# Reading an Interface Residue by Residue: A Nanobody against 5-Formyltetrahydrofolate Cyclo-Ligase

The target is 5-formyltetrahydrofolate cyclo-ligase from a Nitrospirota bacterium, an enzyme of folate metabolism. The binder is a nanobody, a single antibody domain that contacts its target mainly through three loops, CDR1, CDR2 and CDR3.

Target sequence: MTGDIDIKERKKRLRKEIIDKRNNLSITERFDASKRIKDTLYSLPEFKDAKRVHFFVSFGSEVITSEMIKDAIKMGKSVVVPFVDREKKELRLSEIKDFFKELEAGYWGILEPKKEYRREASIDDVDLMVMPGVAFDEKGHRLGYGMAFYDKLLSSRKRNMPLIAIAFDMQVVDDVPCERHDILIDKVVTEKRVIDVKEGLKAKG

Starting binder sequence: DVQLQASGGGSVQAGGSLRLSCVASQNLAGFNTVGWYRQVPGSQRERVALIYGFIPEYAGSVEGRFTISRDNAKNSIYLQMNNLKPEDSAVYYCRAAGKGSYWGQGTQVTVSS

Predicted starting complex, target first:
């Protein structure tokens, strides 16, 4: 049995390791890989069939989502992005229609919808969640940044929708330290491959 | 308690260029988002360019003409403004946003036809 302190220390170490490696990608490498990830995501039935898509707005050295958001809006999809309710310490969602005009740096410098452009959306109206994270494994586990924002948001949903993570392939590890009952990612899209968690679990059998 | 000092404004003929600089008193690297804004008297301040996570974005009216950059080692934010037009005349302000949000004092840009 692994103790709770041991799991927390393993998570902390993994976050640092992966974030440091991700930070070492050059800007050119990040743009090129993010373009491949975008092309692959856009080819999936889950994206093609979705009318309303959630995207995170990239922070730090994450996969770059700005062109994904802009092109999805141009295609006529409804795009929702998160903002932080600072009093309740939870994520809420808002539809945006113009990336540059409607987003502004908020708390911690993260781009969020300006108040005058907020069109609040329910998680239950989202057809596809494009998920962020620090690390992922092929069993569908996700290591977040430690704030549990997405876990809380997803726990409130009344129906399921595809959860597709986008990440650089170096963020995919053998095992993410996890606890029982964590929400599982359905697919992980990297610049090198698509990991389909349910197909892998079926083969195991 | 970060202070931003903007400079580089001045007068220029239409078609000319200017380079604005903004120096932070400390640790610019701690700010995920930096930007340049401008304001004409009687109007609201509008954003013309920003960098978040080293990704630049521009207002449509300046795209292709202005280039924002940051140099964290020098605690500096820059705006290269090319092919300037009379409608670019304004007071330009830099901003850095992270845990807090800080503004520089303005620098005047005047473009004559």
């Amino acid at each position: 049995m692994t103790g709770d302190i041991d799991i927390k220390e393993r998570k902390k170490r993994l976050r640092k390791e992966i974030i440091d490696k991700r930070n070492n990608l050059s800007i050119t490498e990040r743009f090129d890989a993010s373009k491949r990830i975008k092309d692959t995501l856009y080819s999936l039935p889950e994206f093609k069939d979705a009318k309303r898509v959630h995207f995170f707005v990239s922070f730090g050295s994450e996969v770059i989502t700005s062109e994904m958001i802009k092109d999805a809006i141009k295609m006529g999809k409804s795009v929702v992005v998160p903002f932080v309710d600072r009093e309740k310490k939870e994520l809420r969602l808002s539809e945006i229609k113009d990336f540059f005009k409607e987003l502004e740096a908020g708390y911690w410098g993260i781009l969020e919808p300006k108040k005058e452009y907020r069109r609040e959306a329910s998680i239950d109206d989202v057809d596809l969640m494009v998920m962020p994270g620090v690390a992922f494994d092929e069993k569908g586990h996700r290591l977040g940044y430690g704030m549990a924002f997405y876990d809380k948001l997803l726990s409130s949903r009344k129906r399921n929708m595809p959860l597709i993570a986008i990440a650089f392939d170096m963020q995919v590890v053998d095992d993410v330290p996890c606890e029982r009952h964590d929400i599982l990612i359905d697919k992980v899209v990297t610049e090198k491959r698509v990991i389909d968690v349910k197909e892998g679990l079926k083969a195991k059998g | 308690d970060v202070q931003l000092q903007a400079s580089g404004g001045g007068s220029v003929q239409a078609g000319g260029s200017l380079r604005l600089s903004c120096v932070a008193s400390q640790n610019l690297a701690g700010f995920n988002t930096v930007g340049w804004y401008r304001q004409v008297p009687g109007s609201q301040r509008e954003r013309v360019a920003l960098i978040y996570g080293f990704i630049p974005e521009y207002a449509g009216s300046v795209e292709g003409r202005f280039t924002i950059s940051r140099d964290n080692a020098k605690n500096s934010i820059y705006l290269q403004m090319n092919n300037l037009k009379p409608e670019d005349s304004a007071v330009y302000y830099c901003r850095a946003a992270g845990k807090g949000s800080y503004w520089g004092q303005g620098t005047q840009v005047t473009v004559s036809s």

Residues are numbered sequentially along each chain, so the nanobody numbers do not follow an antibody scheme.

## The site and the starting template

The target's surface here has three characters. One is greasy and aromatic: Phe99, Phe100 and Leu111, with Phe59, Ile64 and Trp108 nearby. One is charged: Glu104 on a strand, and Glu67 and Lys70 on a helix. The third is exposed backbone, notably at Gly109, which can hydrogen-bond to a binder.

In the starting model, CDR2 covers much of the greasy part. Binder Leu50 and Tyr52 lie against it, while Glu57 forms a salt bridge with target Lys70. Binder Arg47 and Arg95 both pair with target Glu104, and Tyr37 hydrogen-bonds to it. In CDR1, the side chains of Asn32 and Thr33 hydrogen-bond to the backbone of Gly109.

The structures are models, and every effect on binding reported here comes from a structure prediction model's scoring of the interface, not from an experiment. Each candidate is compared with the template, the best design so far.

## Ile55Phe with Arg95His

This candidate combines Ile55Phe in CDR2 with Arg95His in CDR3, and its predicted affinity decreases sharply. Ile55 rests against target Ile64, whereas Phe55 turns to target Phe31. Arg95 forms a salt bridge with Glu104 and its side chain hydrogen-bonds to the backbone of Ala105; His95 makes only slight contact with Ala105. Binder Tyr37 and Arg47 also lose their polar contacts with Glu104. Weaker charge pairing with Glu104 may contribute, but the two replacements cannot be separated. The template is unchanged.

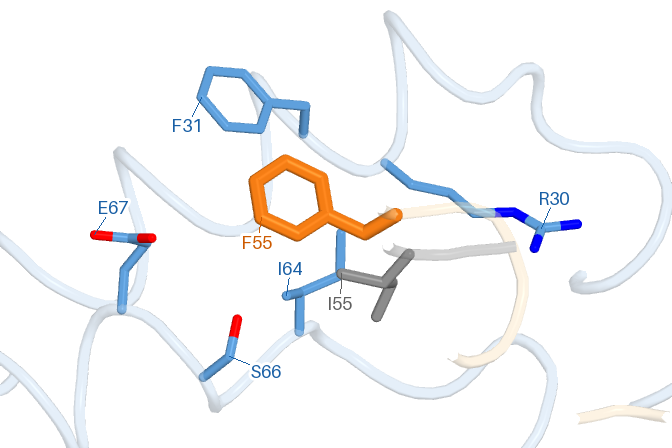
Ile55Phe near target Arg30, Phe31, Ile64, Ser66 and Glu67, with the old side chain in gray, the new one in orange and target residues in blue. The close-ups each come from a single predicted structure, whose polar contacts are dashed; the discussion ignores those that don't recur across predictions.

## Arg95Val

Arg95Val stands alone here, and the candidate scores far below the template in predicted affinity. Val95 has no steady contact with the target, so both the salt bridge with Glu104 and the hydrogen bond to the backbone of Ala105 disappear. The change spreads to the neighbors: Tyr37 loses its hydrogen bond to Glu104, and Arg47 loses its salt bridge there and sits near the positive charge of target Lys114. A neutral valine cannot answer the charge of Glu104, which is a plausible part of the cost. The template keeps Arg95.

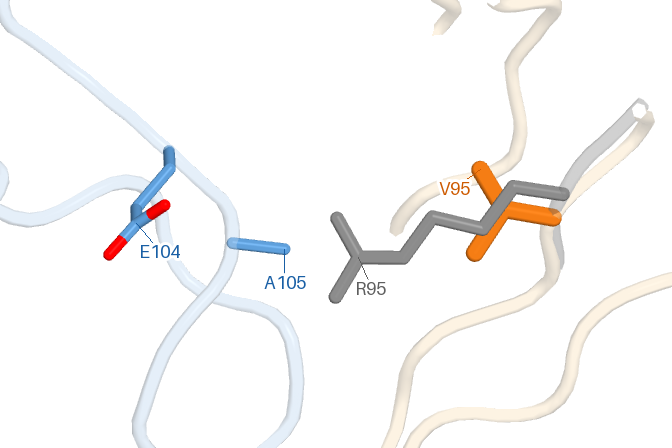
Arg95Val beside target Glu104 and Ala105.

## Thr33Leu

With Thr33Leu in CDR1, predicted affinity decreases, though less severely than with Arg95Val. Thr33 touches target Ala105 and uses its side chain to hydrogen-bond to the backbone of Gly109. Leu33 still touches Ala105 and adds Leu111, but the hydrogen bond is gone. Arg95 also loses its bond to the backbone of Ala105, while Tyr52 shifts from Phe99 toward Ser58 and Ile110. The likely lesson is one of polarity: leucine offers more greasy surface but cannot replace threonine's hydrogen bond. Thr33 stays.

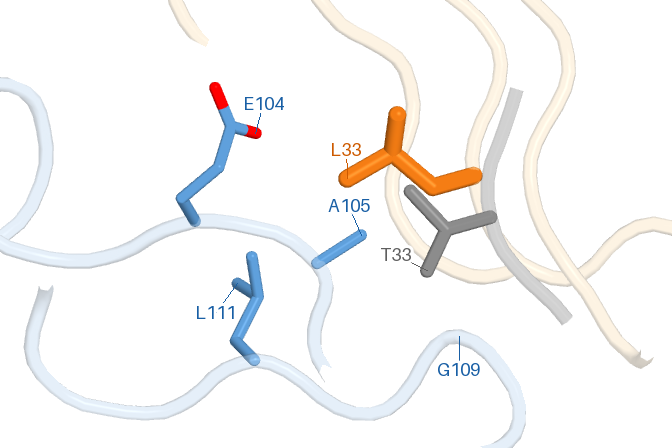
Thr33Leu beside target Glu104, Ala105, Gly109 and Leu111.

## Glu57Lys with Arg95His

Glu57Lys in CDR2 is paired with Arg95His in CDR3, and this candidate falls far below the template in predicted affinity. Glu57 forms a salt bridge with target Lys70 and lies against Phe99 and Phe100, although it also sits near the negative Glu67. Neither Lys57 nor His95 is placed reliably in the model, so their new contacts cannot be read. Reversing the charge at position 57 removes the attraction to Lys70, a probable penalty, but the share due to each replacement is unknown. Neither is carried forward.

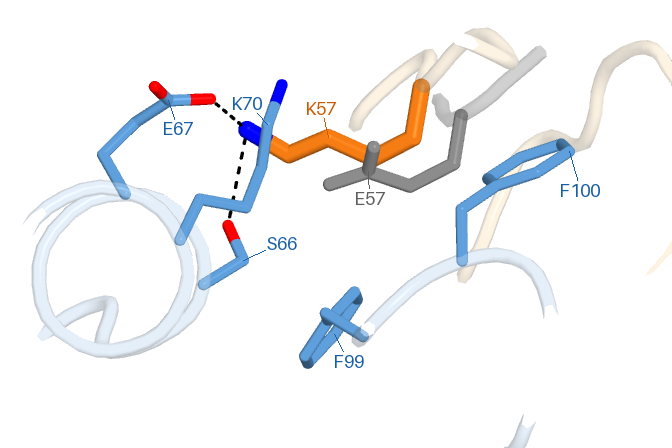
Glu57Lys near target Ser66, Glu67, Lys70, Phe99 and Phe100.

## Glu57Leu with Gly98Met

Here Glu57Leu in CDR2 accompanies Gly98Met in CDR3; the result is another large decrease in predicted affinity. Leu57 keeps the contacts with Phe99 and Phe100 but has no charge to pair with Lys70. At position 98, glycine's backbone-to-backbone hydrogen bond with target Gly109 is lost, and Met98 only grazes Tyr107. Tyr52 shifts as well, leaving Phe99 for Val57 and Ile110. Greasy contact alone may not compensate for the missing charge at 57, but the loss at 98 is entangled with it. The template remains as it was.

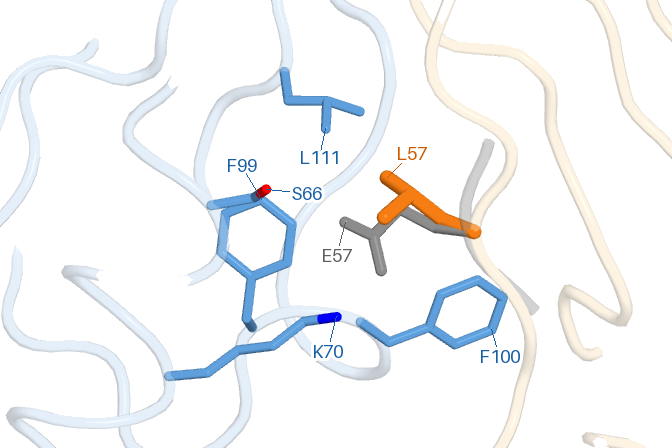
Glu57Leu near target Ser66, Lys70, Phe99, Phe100 and Leu111.

## Gly53Ala

Gly53Ala, a single replacement in CDR2, raises predicted affinity above the template's. Gly53 has only a slight contact with target Gly60. Ala53 rests against Ser58, Phe59 and Gly60, and its backbone hydrogen-bonds to Arg30. The added methyl group is small, yet it probably fills space that glycine leaves open. Ala53 is carried forward in the new template.

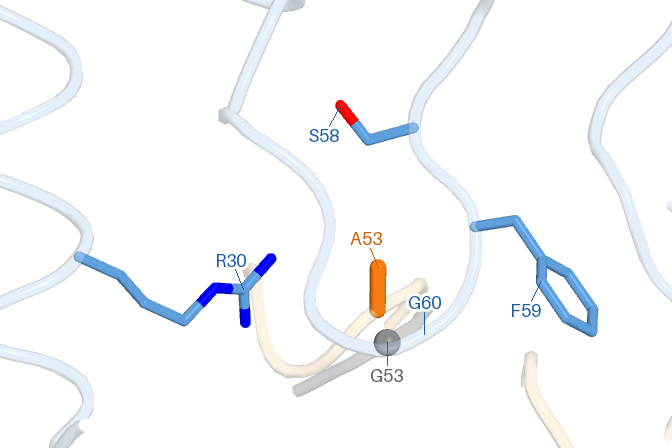
Gly53Ala beside target Arg30, Ser58, Phe59 and Gly60.

## Glu57Tyr

Tested alone in the Ala53 template, Glu57Tyr scores far below it in predicted affinity. Tyr57 gains a hydrogen bond to target Ser66 and keeps contact with Phe99 and Phe100, but the salt bridge with Lys70 is lost. Nearby, Leu50 leaves Phe100, Tyr52 leaves Phe99 for contacts with Ile110 and Leu111, and Ala53 leaves Phe59. An aromatic ring suits the two phenylalanines, but it carries no negative charge for Lys70, which may be why the exchange is unfavorable. Glu57 stays.

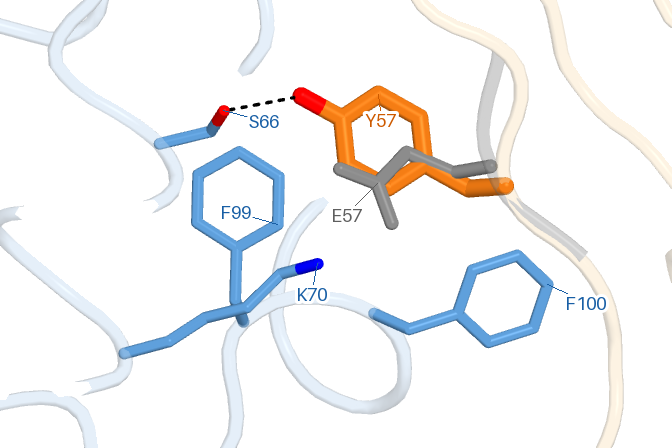
Glu57Tyr near target Ser66, Lys70, Phe99 and Phe100.

## Tyr52Ala with Pro56Ala

Tyr52Ala and Pro56Ala, both in CDR2, together increase predicted affinity. In the template, Tyr52 touches target Val57, Phe99 and Leu111 and hydrogen-bonds to Ser66; Ala52 retains only Leu111. Position 56 has no steady target contact before or after. The candidate therefore improves while losing visible contacts, and those contacts do not explain why. Nor can the gain be assigned to either replacement. Both alanines join Ala53 in the new template.

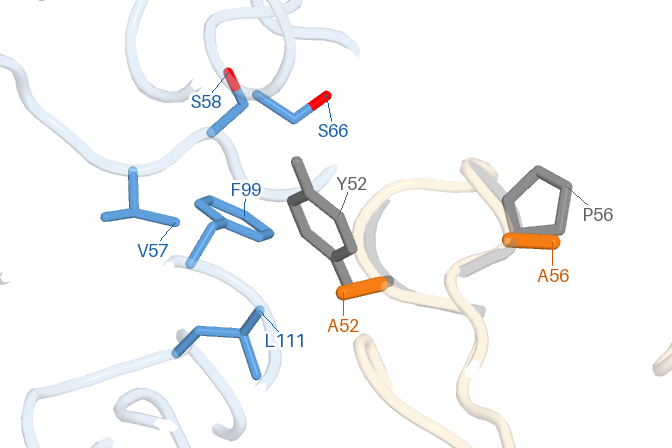
Tyr52Ala and Pro56Ala near target Val57, Ser58, Ser66, Phe99 and Leu111.

## Gly98Leu with Lys99Val

This candidate changes two neighbors in CDR3, Gly98Leu and Lys99Val, and its predicted affinity drops far below the template's. The contacts themselves look well preserved. Leu98 keeps the backbone-to-backbone hydrogen bond with target Gly109 and adds contact with Trp108, while Val99 touches Trp108 just as Lys99 does. Nothing in these contacts accounts for so large a loss, and the pair leaves its source open. Gly98 and Lys99 remain.

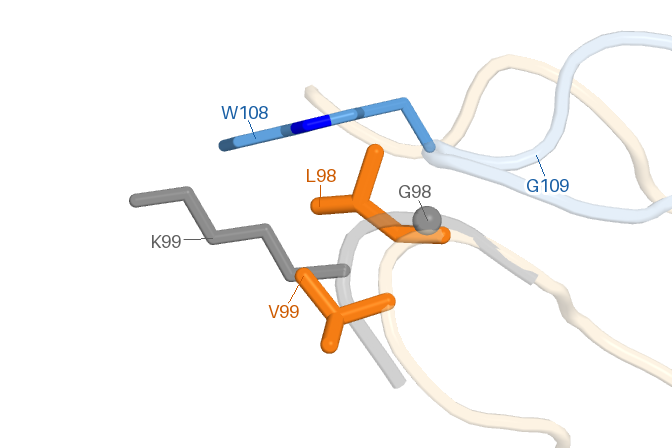
Gly98Leu and Lys99Val beside target Trp108 and Gly109.

## Phe54Tyr with Arg95Ala

Phe54Tyr in CDR2 and Arg95Ala in CDR3 leave predicted affinity about level with the template. Phe54 lies against target Gly60; Tyr54 makes only slight contact with Ile27, Arg30 and Gly60. Ala95 reaches nothing steadily, so the salt bridge with Glu104 goes, and Tyr37 and Arg47 lose their contacts with that residue too. Arg95Val cost much more with similar losses, but in an earlier template and without a change at 54. The contacts do not resolve this difference. Neither replacement is adopted.

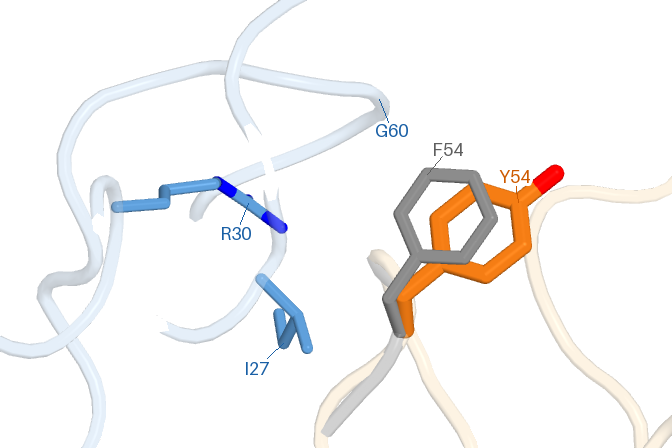
Phe54Tyr near target Ile27, Arg30 and Gly60.

## Lys99Pro

For Lys99Pro in CDR3, the outcome is a plain decrease in predicted affinity. Lys99 lies against target Trp108, and Pro99 does the same. The listed contact survives, so it cannot explain the loss. What can be said is that touching Trp108 is not, by itself, enough to match lysine here. The template retains Lys99.

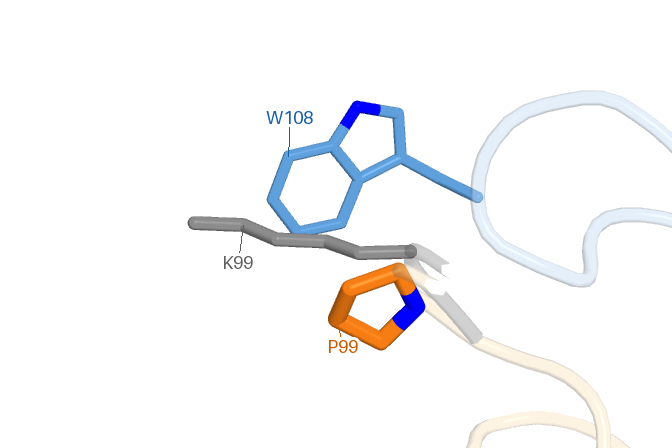
Lys99Pro beside target Trp108.

## Ala53Ser with Glu57Asp

Ala53Ser and Glu57Asp, both in CDR2, give a candidate that scores about the same as the template. Ser53 still touches target Ser58 and Phe59, and its side chain adds hydrogen bonds to Arg30 and to the backbone of Gly60. Asp57 keeps the salt bridge with Lys70 and the contact with Phe100, but loses Phe99. Aspartate has glutamate's charge on a shorter side chain, which fits the retained salt bridge and the reduced contact. Opposing effects could be hidden in the pair, and the template does not change.

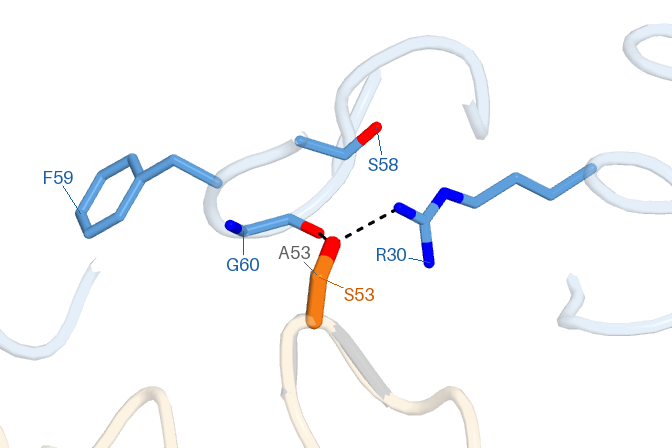
Ala53Ser beside target Arg30, Ser58, Phe59 and Gly60.

## Asn32Arg

Asn32Arg in CDR1 lowers predicted affinity. The side chain of Asn32 hydrogen-bonds to the backbone of both Gly60 and Gly109 while resting against Phe59 and Gly109. Arg32 keeps the contacts with Phe59 and Gly109, but its hydrogen bond goes to the backbone of Trp108 instead. The larger, charged side chain gains no salt bridge, so its extra size and charge seem to bring no return. Asn32 is kept.

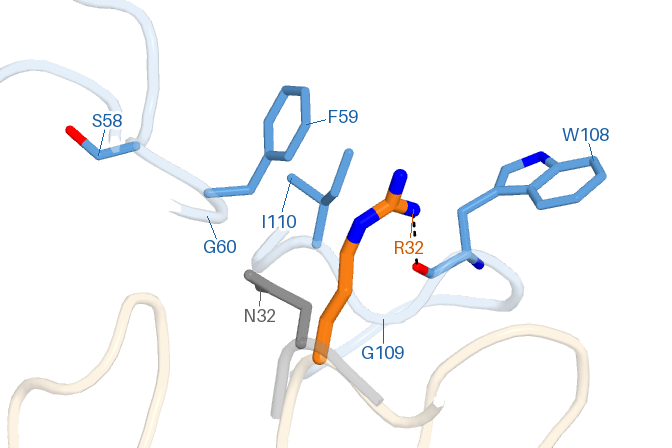
Asn32Arg near target Ser58, Phe59, Gly60, Trp108, Gly109 and Ile110.

## Phe31Met with Phe54Gly

Phe31Met in CDR1 is combined with Phe54Gly in CDR2, and the candidate scores above the template in predicted affinity. Binder position 31 has no steady target contact with either side chain. Phe54 lies against target Gly60, while Gly54 makes only slight contact with Ile27 and Arg30. Meanwhile, the side chain of Asn32 exchanges its hydrogen bonds to the backbone of Gly60 and Gly109 for one to Trp108. These changes do not explain the gain, which belongs to the pair. Met31 and Gly54 enter the template.

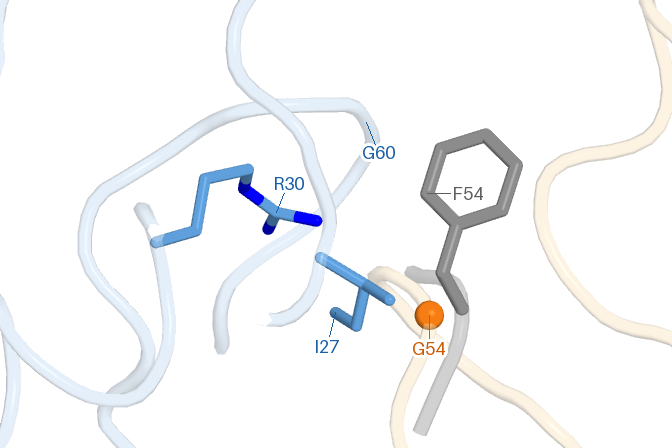
Phe54Gly near target Ile27, Arg30 and Gly60.

## Ala59Ile

Ala59Ile, at the end of CDR2, leaves predicted affinity essentially unchanged. Both side chains lie against target Phe100. Isoleucine is larger and greasier, but the extra size seems to earn nothing measurable in the prediction. Ala59 stays.

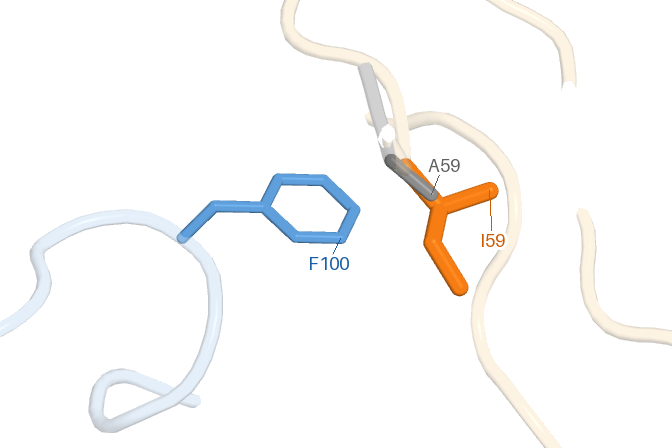
Ala59Ile beside target Phe100.

## The final design

The best design carries five replacements: Phe31Met, Tyr52Ala, Gly53Ala, Phe54Gly and Pro56Ala. Its predicted affinity is far above that of the starting design, and its interface is modelled with confidence. Whether it binds in reality is unknown.

Final binder sequence: DVQLQASGGGSVQAGGSLRLSCVASQNLAGMNTVGWYRQVPGSQRERVALIAAGIAEYAGSVEGRFTISRDNAKNSIYLQMNNLKPEDSAVYYCRAAGKGSYWGQGTQVTVSS

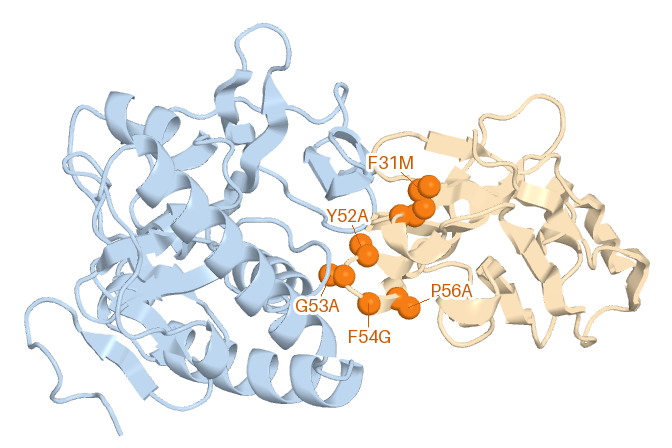
The whole final complex, with the target in pale blue, the binder in pale orange and the side chains that differ from the start as orange spheres.

## What this target wants from a binder

The predictions favor an acid at binder position 57, facing target Lys70 beside Phe99 and Phe100. Tyrosine alone scores far lower, as do lysine and leucine in pairs; aspartate holds level, though alongside Ala53Ser.

Around target Glu104, they generally favor positive charge. Arg95Val is costly alone, and both pairs containing Arg95His fall sharply, but Arg95Ala with Phe54Tyr does not, so the need for Arg95 may depend on its surroundings. Arg47 and Tyr37 also meet Glu104 but are never varied, so their importance is only inferred from their contacts.

In CDR1, small polar side chains that can reach target backbone look best: threonine at 33 over leucine, and asparagine at 32 over arginine. In CDR3, the advice is to leave Gly98 and Lys99 alone. Every candidate that changes them scores lower, although only Lys99Pro isolates a position.

The middle of CDR2 favors small residues. Ala53 helps by itself, while the gains with Ala52 and Ala56, and with Gly54 and Met31, belong to pairs. At 59, added bulk brings no predicted benefit, and Ile55 remains untested on its own.

What to avoid, then, is giving up charge at 57 for greasy contact, or judging a replacement by its number of contacts. Here, some candidates lose contacts and improve, while others keep them and decline.